Designing an antibody against a UPF0235 protein

An arginine held between acidic side chains from both antibody chains marks this site on UPF0235 protein DCQ77_11960, from Betaproteobacteria. The structures are models, and every effect on binding is a computational judgment of a predicted interface, not a measurement.

Target: MQFEPEQARILLYVQPGASSSEIVGLHDGALKLRVAAAAVDGKANTMVCHLIADAFALPRRCVKITVGAKSRRKTIIITPLDGEAAQKLEEMGKRYDKSS

Starting antibody Fv: VH: QVQLLQGGAGLLKPSETLSLTCAVYGGSVNDYNISWIRQPPGKGLEWIGEIRSGGATDYNPSLESRISISVDTSKNQVFLRVRFVTAADTAVYFCSGSLYDAAIQEQISIWGQGTMVTVSS VL: DIVMTQSPLSLPVTPGEPASISCRSSQSLQHKKGHTFLVWYLQKPGQAPHLLIYLATRRASGVPGRFSGSGSGTDFTLKISRVEVEDVGVYYCMQNLQYPDTFGQGTKLEIK

The two are predicted to dock like this:
Amino acid sequence: MQFEPEQARILLYVQPGASSSEIVGLHDGALKLRVAAAAVDGKANTMVCHLIADAFALPRRCVKITVGAKSRRKTIIITPLDGEAAQKLEEMGKRYDKSS
Amino acid sequence: QVQLLQGGAGLLKPSETLSLTCAVYGGSVNDYNISWIRQPPGKGLEWIGEIRSGGATDYNPSLESRISISVDTSKNQVFLRVRFVTAADTAVYFCSGSLYDAAIQEQISIWGQGTMVTVSS
Amino acid sequence: DIVMTQSPLSLPVTPGEPASISCRSSQSLQHKKGHTFLVWYLQKPGQAPHLLIYLATRRASGVPGRFSGSGSGTDFTLKISRVEVEDVGVYYCMQNLQYPDTFGQGTKLEIK
């Protein structure tokens, strides 16, 4: 995760077409997600944004994909992000990094 | 400056599909969350839905079964479709672009001119 | 859905005098002790709405300093310190914390 004033940037690896949507850990330095949607017309990307927002207790509107909309490797931006939410996001992210 | 210019047909019969366009000029559609808002004559504003950068969408649950919002990045345009229209869908339809610039802590907000849509009874 | 309730719905004012518009939400608009997702718009006659205030208290670029937003939780106020003739129109509060976005009914500000 990369943090700036009122903003965070997260690298994702997304596996579409799964039976359920979940965060599963790290993959090659990116946060790995499985999503239960076909990669068509942004349905998978909607589920990605919702999954991240819900898992990190963020407003859904604040989560958007800026790079890799049609790729399994995506970059998301979270904005606006206050300092308390940024701290919680960093803490929760470290949990996945320590899982093995 | 970034501008939103709206297009599409304004007179429909019941059961037809409303199709509207919102073209972005002076910037990239990918930088903005684009929302659709409507206003029946003489009444208040109703949020229809939005499409965010990267194509994520969220819709008003009251309309969700009948609407879709999509983007064509090659044309720098966002589209609204409302299926099975009735007289209750008669309104001015606006598109609105939103971008929060975190570096300067500033909200950028731009609106299209509005498109009057009339559904004959 | 979060219900937004404005008062008054009609606000006649004399130019040069202050004006105040109230907005109440059915639940808190503050996310996790952080930002408060309350927006104010002005719709001048015959125009699209335009942004006045976002995040409850932040003035949008180009909005005159006579406009200010305040409040927290569920109770919000838009103040105009000295009304000018160009301020006529319908003022809307809106929440954008939780989909669907919802608007208040509007407050029509008119010159007396």

Numbering is sequential along each chain, and residues without a heavy-chain or light-chain label belong to the target. The arginine is Arg61, paired with heavy-chain Glu50 and light-chain Asp101. Each candidate is compared with the parent sequence, the best design up to that point.

Candidate 1. What happens with threonine in place of heavy-chain Tyr100 and glycine in place of light-chain Asp101? Prediction: The pair is computed to be strongly unfavorable. The tyrosine's hydrogen bond to Glu6 and packing against Glu6 and Pro80 give way to threonine resting on Lys64. Glycine cannot keep the salt bridge to Arg61. Either loss could be responsible.

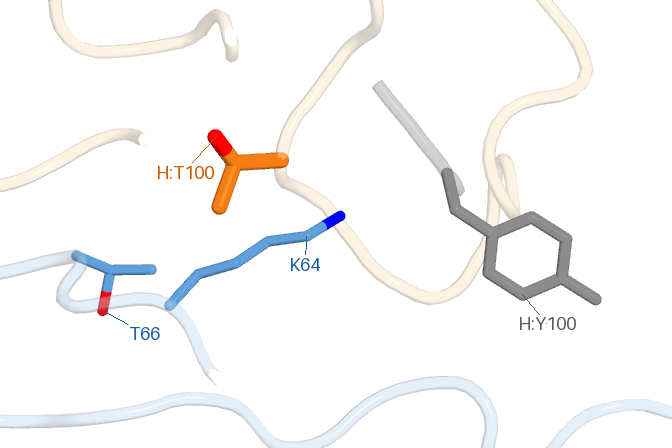
Threonine in place of heavy-chain Tyr100 near Lys64 and Thr66, the old binder overlaid on the new pose, with the old side chain gray, the new orange and target residues blue. In every panel, a dashed line is a polar contact in that particular model; a bond that most other predictions lack is treated as absent in the text.

Candidate 2. How do light-chain aspartate, tyrosine, phenylalanine and methionine fare in place of Lys33, Gly34, Asn96 and Tyr99, respectively? Prediction: Together they are predicted to diminish binding. The new tyrosine reaches Leu81 and Asp82, and phenylalanine preserves the Arg61 contacts. However, aspartate leaves Glu84, perhaps through charge repulsion, methionine loses Arg60, and heavy-chain Tyr100 no longer hydrogen-bonds to Glu6.

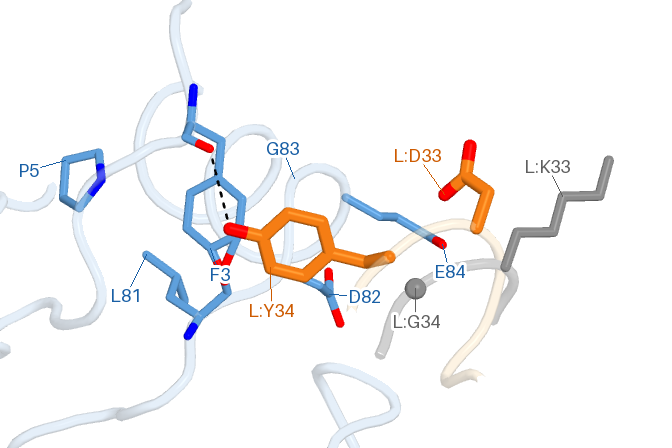
Tyrosine and aspartate in place of light-chain Gly34 and Lys33, with Leu81, Asp82 and Glu84.

Candidate 3. What about threonine and isoleucine in place of heavy-chain Ser53 and Gly54, with lysine and leucine in place of light-chain Leu97 and Tyr99? Prediction: The set is predicted to be severely damaging. No reliable complex emerges. The original serine and glycine bond backbone to backbone with Ile65, a close approach that branched side chains might obstruct.

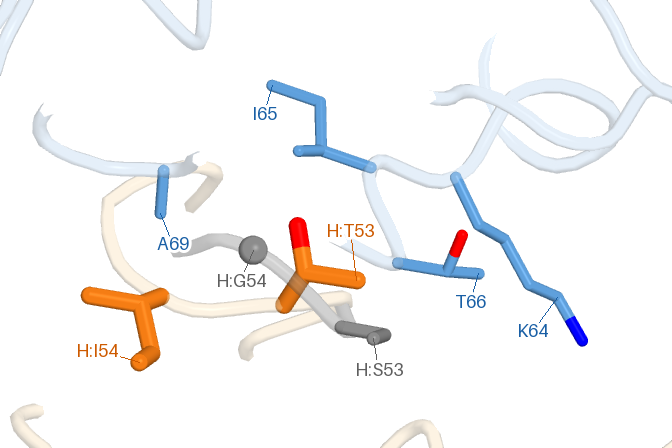
Threonine and isoleucine in place of heavy-chain Ser53 and Gly54, with Lys64, Ile65 and Thr66.

Candidate 4. What follows from serine and histidine in place of heavy-chain Ala56 and Thr57, plus leucine and lysine in place of light-chain His31 and Gly34? Prediction: These mutations are predicted to diminish binding sharply. The pose is too uncertain to assign a cause. The parent's heavy-chain pair contacts Thr46 and Cys49, while light-chain His31 hydrogen-bonds to the Ala57 backbone, which a leucine side chain cannot do.

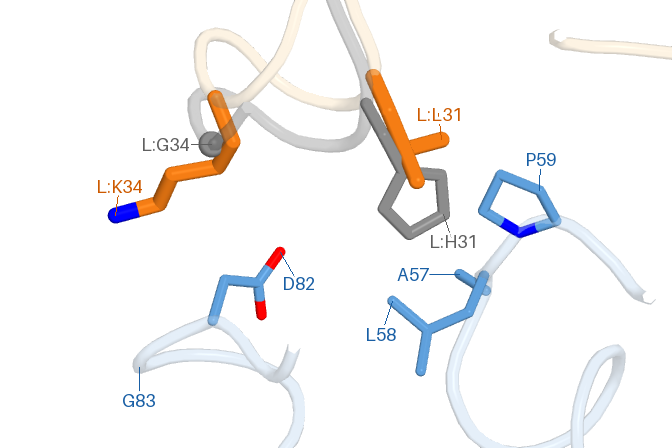
Leucine and lysine in place of light-chain His31 and Gly34, with Ala57, Leu58, Pro59 and Asp82.

Candidate 5. How does leucine in place of heavy-chain Ser53 fare alongside tyrosine and serine in place of light-chain Gly34 and Leu97? Prediction: The combination is computed to be unfavorable. Leucine keeps the backbone pairing with Ile65 and leans on Ile65 and Thr66, but gives up Lys64 and the serine's additional bond to Ile65. Tyrosine meets Leu58 and Ala85, the new serine finds no lasting partner, and light-chain His35 loses its backbone bond to Asp82. Added packing may not repay the lost hydrogen bonds.

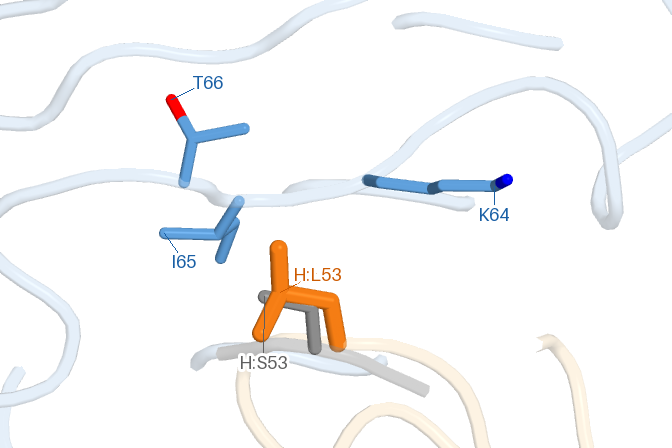
Leucine in place of heavy-chain Ser53, with Lys64, Ile65 and Thr66.

Candidate 6. What does histidine in place of heavy-chain Ala102 do? Prediction: It is predicted to be damaging. Histidine stays against Gln7 and adds hydrogen bonds to Thr79 and the Pro5 backbone. Yet heavy-chain Tyr100 loses its Glu6 bond and Pro80 packing, and light-chain His35 its Asp82 bond, suggesting that the larger ring displaces useful neighbors.

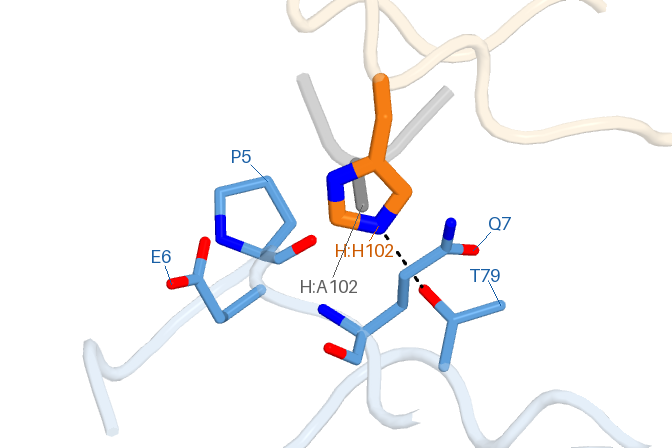
Histidine in place of heavy-chain Ala102, with Pro5, Glu6, Gln7 and Thr79.

Candidate 7. What comes of glutamine in place of heavy-chain Asn33, histidines in place of heavy-chain Ser53 and Gly54, and serine in place of light-chain Asp101? Prediction: The result is computed to be highly unfavorable. The antibody finds no convincing placement. Crowding beside Ile65 and removal of a charge partner for Arg61 are both plausible causes.

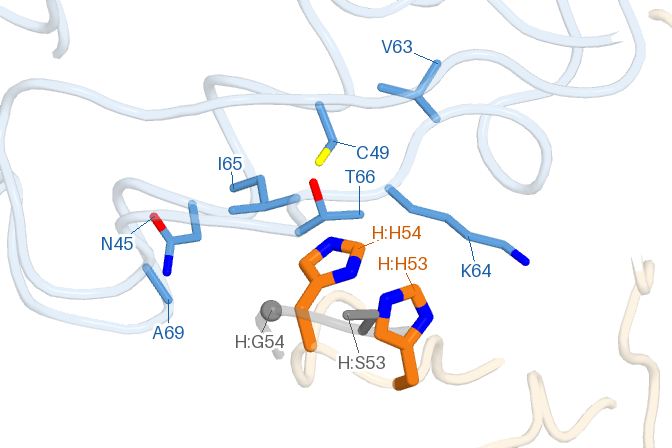
Histidines in place of heavy-chain Ser53 and Gly54, with Asn45, Lys64 and Ile65.

Candidate 8. What about serine in place of heavy-chain Ala56, with arginine and tyrosine in place of light-chain His31 and His35? Prediction: The trio is predicted to boost binding and becomes the parent sequence. Arginine gives up Pro59 but forms salt bridges with Asp82 and Glu84 and bonds to the Phe56 and Ala57 backbones. Tyrosine retains Pro80 and Asp82 and adds a hydrogen bond to Glu6. These gains on acidic residues may outweigh the serine's loss of Cys49 and the loss of heavy-chain Ser53's bonds to Ile65.

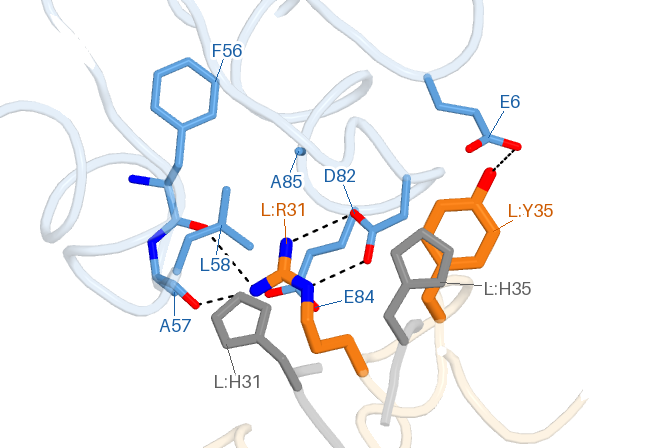
Arginine and tyrosine in place of light-chain His31 and His35, with Glu6, Phe56, Ala57, Asp82 and Glu84.

Candidate 9. What happens with lysine in place of light-chain Arg31? Prediction: This mutation is predicted to diminish binding. Lysine keeps the Asp82 salt bridge and Ala57 bond but loses Phe56, Leu58 and Glu84. In this parent, charge alone seems insufficient, since arginine's broad tip can engage more partners at once.

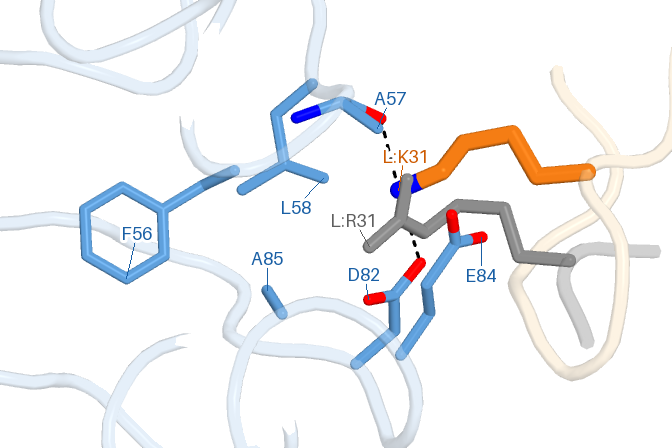
Lysine in place of light-chain Arg31, with Phe56, Ala57, Asp82 and Glu84.

Candidate 10. And histidine in place of light-chain Arg31? Prediction: The reversion is predicted to be very damaging. It yields no dependable pose. Histidine is shorter and mostly neutral, so the salt bridges would probably go. The starting antibody docks with this same histidine, however, so its effect appears to depend on the surrounding sequence.

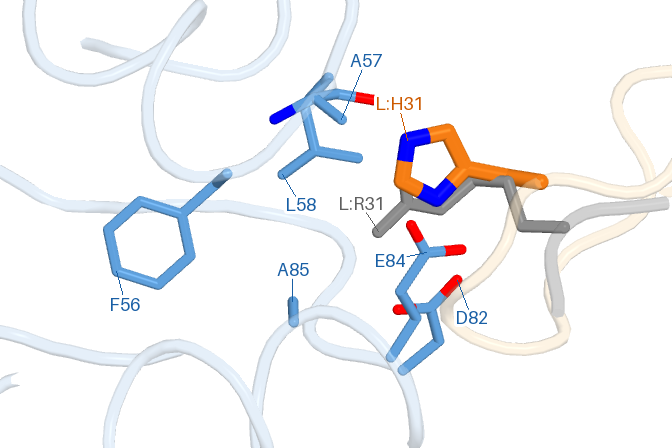
Histidine in place of light-chain Arg31, overlaid on the parent's pose, with Phe56, Ala57, Asp82 and Glu84.

Candidate 11. What if light-chain histidine, phenylalanine and aspartate stand in place of Arg31, Tyr35 and Asn96? Prediction: The set is predicted to be tolerated, about level with the parent, which stays. Histidine lacks the salt bridges but bonds to Ala57 and touches Pro59. Phenylalanine trades the Glu6 hydrogen bond for packing on Glu6 and Leu81, while aspartate keeps the backbone bond to Arg61 and rests against it. Given candidate 10, one or both companions apparently compensate for the histidine.

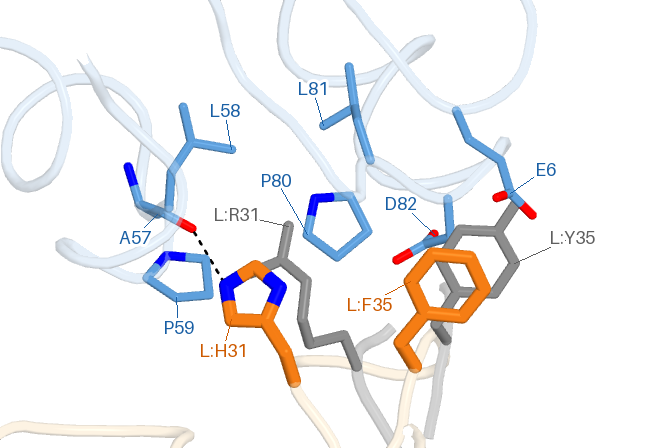
Histidine and phenylalanine in place of light-chain Arg31 and Tyr35, with Glu6, Ala57, Pro59, Pro80 and Leu81.

Candidate 12. How do light-chain glutamine, tryptophan, tryptophan and tyrosine fare in place of Tyr35, Asn96, Tyr99 and Asp101, respectively? Prediction: They are computed to be strongly unfavorable. The model cannot settle on a complex. Glutamine removes the ring beside Pro80, while the other mutations put bulk around Arg61 and remove a charge partner, any of which could matter.

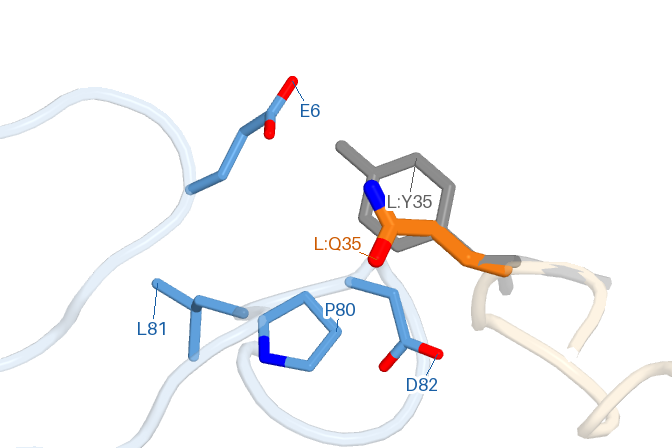
Glutamine in place of light-chain Tyr35, overlaid on the parent's pose, with Glu6, Pro80, Leu81 and Asp82.

Candidate 13. What follows from proline in place of heavy-chain Ala102, with histidine, tyrosine and phenylalanine in place of light-chain Arg31, Lys32 and Tyr35? Prediction: This combination is predicted to be advantageous and is carried forward. Compact proline adds Glu6 to the existing Gln7 contact. Tyrosine exchanges a backbone bond to Glu84 for packing on Ala85 and Lys88. Histidine and phenylalanine sit much as in candidate 11, and heavy-chain Ser53 and Gly54 regain bonds to Ile65. Broader packing may offset the missing salt bridges, though no mutation is isolated.

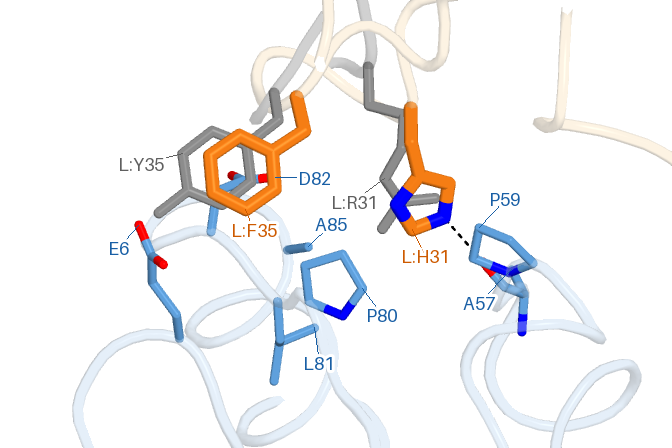
Histidine and phenylalanine in place of light-chain Arg31 and Tyr35, with Glu6, Ala57, Pro59, Pro80 and Asp82.

Candidate 14. What about tyrosine in place of heavy-chain Asp58 and histidine in place of light-chain Asn96? Prediction: The pair is predicted to diminish binding greatly. No trustworthy pose remains. In the parent, the aspartate bonds to His50 and forms a salt bridge with Arg60, and the asparagine contacts Arg61. Neutral rings may suit this basic patch poorly.

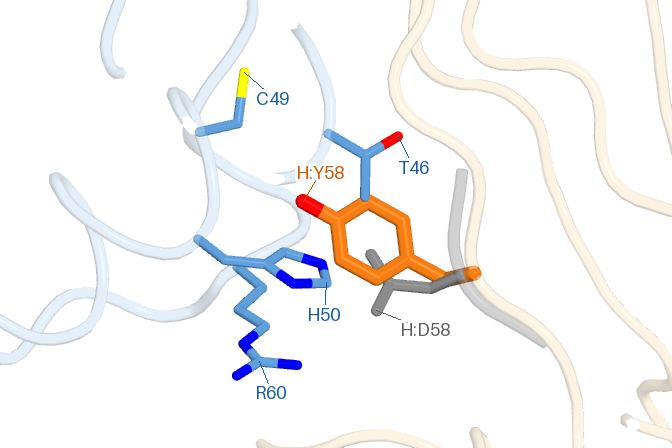
Tyrosine in place of heavy-chain Asp58, overlaid on the parent's pose, with His50 and Arg60.

Candidate 15. What comes of arginine in place of heavy-chain Tyr100, with aspartate and alanine in place of light-chain Gly34 and Phe35? Prediction: These changes are predicted to be severely damaging. Arginine gains a salt bridge to Glu6, but neither it nor alanine keeps the rings' packing on Glu6 and Pro80. Aspartate also brings negative charge close to Asp82. Lost packing and repulsion likely outweigh the new ion pair.

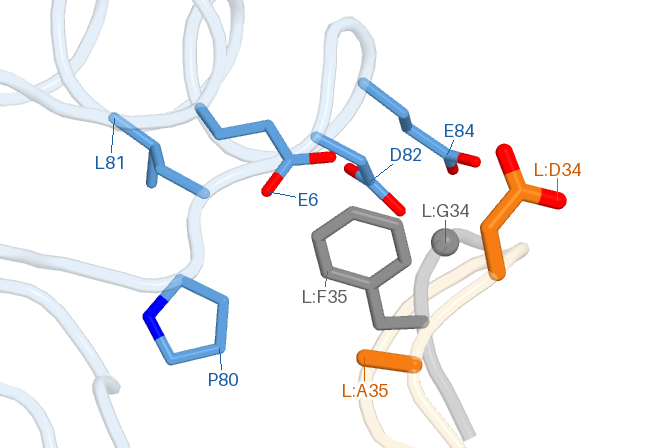
Alanine and aspartate in place of light-chain Phe35 and Gly34, with Glu6, Pro80, Leu81 and Asp82.

Candidate 16. How does alanine in place of heavy-chain Ser53 fare with isoleucine and leucine in place of light-chain Phe35 and Asn96? Prediction: The outcome is computed to be highly unfavorable. Alanine only grazes Lys64 and Ile65, losing the serine's hydrogen bond. Isoleucine holds Pro80, Leu81 and Asp82 but misses Glu6, and leucine keeps the Arg61 contacts. These modest losses only partly explain so large a drop.

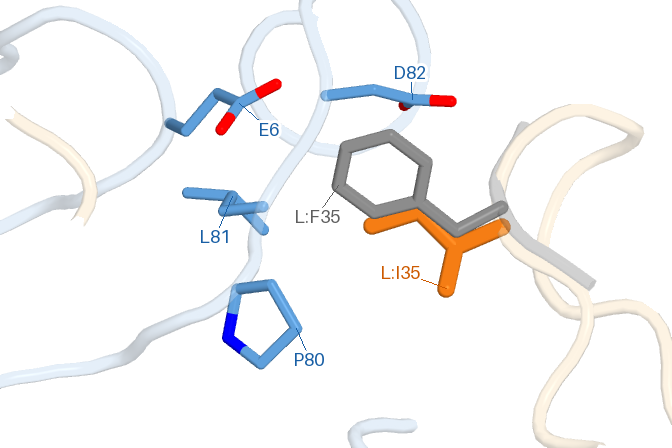
Isoleucine in place of light-chain Phe35, with Glu6, Pro80, Leu81 and Asp82.

Candidate 17. What does alanine in place of heavy-chain Ser56 do? Prediction: This reversion is computed to be favorable and joins the parent sequence. Alanine keeps Cys49 but drops Thr46. Heavy-chain Arg52 regains a bond to the Val63 backbone, while heavy-chain Asn33 and Asp58 lose links to Arg61 and Arg60. A methyl group may suit this helix face better than a hydroxyl, although the contacts give no clear explanation.

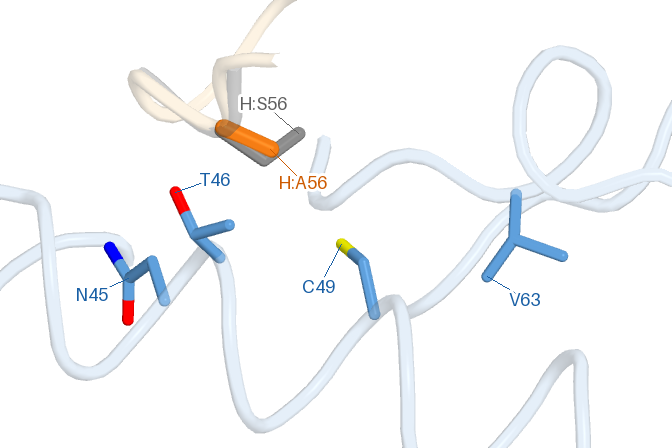
Alanine in place of heavy-chain Ser56, with Thr46, Cys49 and Val63.

Candidate 18. What happens with proline in place of heavy-chain Gly55 and glutamine in place of light-chain Asn96? Prediction: The pair is predicted to boost binding and is kept. Proline, like glycine, only brushes Gly42 and Thr46, and now Asn45 too. Glutamine repeats the asparagine's backbone bond and packing with Arg61. Such similar contacts do not explain the gain, though proline might stiffen the loop.

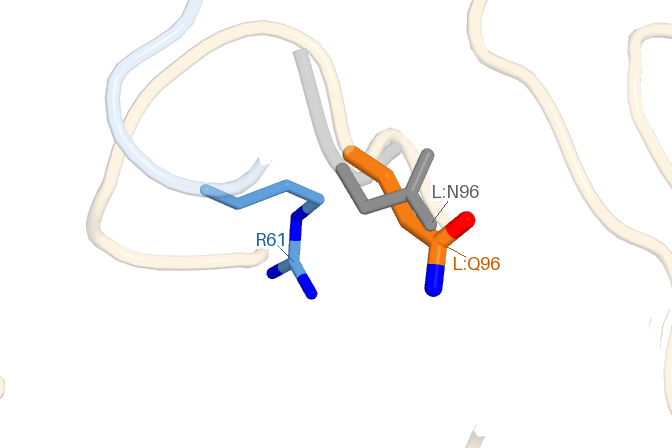
Glutamine in place of light-chain Asn96, with Arg61.

Candidate 18 is the best design overall, with a confidently modelled interface and predicted binding far better than the start's. Its net changes are heavy-chain Pro55 and Pro102 and light-chain Tyr32, Phe35 and Gln96.

Final antibody: VH: QVQLLQGGAGLLKPSETLSLTCAVYGGSVNDYNISWIRQPPGKGLEWIGEIRSGPATDYNPSLESRISISVDTSKNQVFLRVRFVTAADTAVYFCSGSLYDPAIQEQISIWGQGTMVTVSS VL: DIVMTQSPLSLPVTPGEPASISCRSSQSLQHYKGFTFLVWYLQKPGQAPHLLIYLATRRASGVPGRFSGSGSGTDFTLKISRVEVEDVGVYYCMQQLQYPDTFGQGTKLEIK

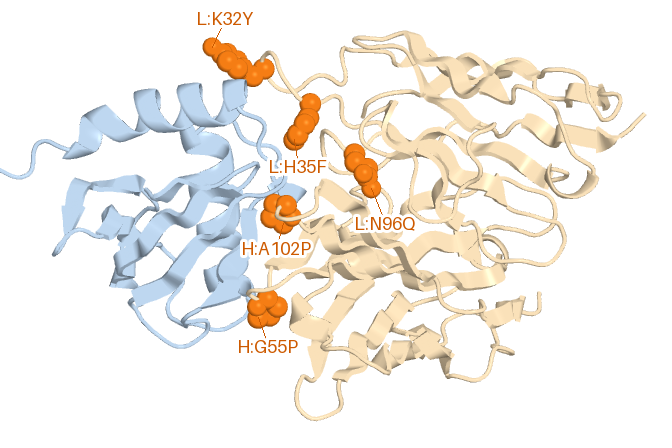
The final complex, target pale blue and binder pale orange, with side chains that differ from the start as orange spheres.

What does this target want from a binder? The predictions favor acidic partners for Arg61 at heavy-chain Glu50 and light-chain Asp101, with light-chain Gln96 and Tyr99 packed alongside. They favor small heavy-chain residues against the target's strand and helix, namely Ser53 and Gly54 at Ile65 and Ala56 at Cys49, with heavy-chain Asp58 bonding to His50.

Around Glu6 and Pro80, the predictions favor aromatic rings at heavy-chain Tyr100 and light-chain Phe35, beside compact heavy-chain Pro102. Light-chain Tyr32 adds packing on Lys88. Light-chain position 31 bonds to the Ala57 backbone, preferring arginine alongside light-chain Tyr35 but accepting histidine in designs with light-chain Phe35.

The predictions disfavor histidine at heavy-chain position 102. With less certainty, because the mutations come in groups, they also disfavor bulk beside Ile65, loss of the aromatic rings, removal of the aspartates facing Arg61 and His50, and negative charge near Asp82 and Glu84.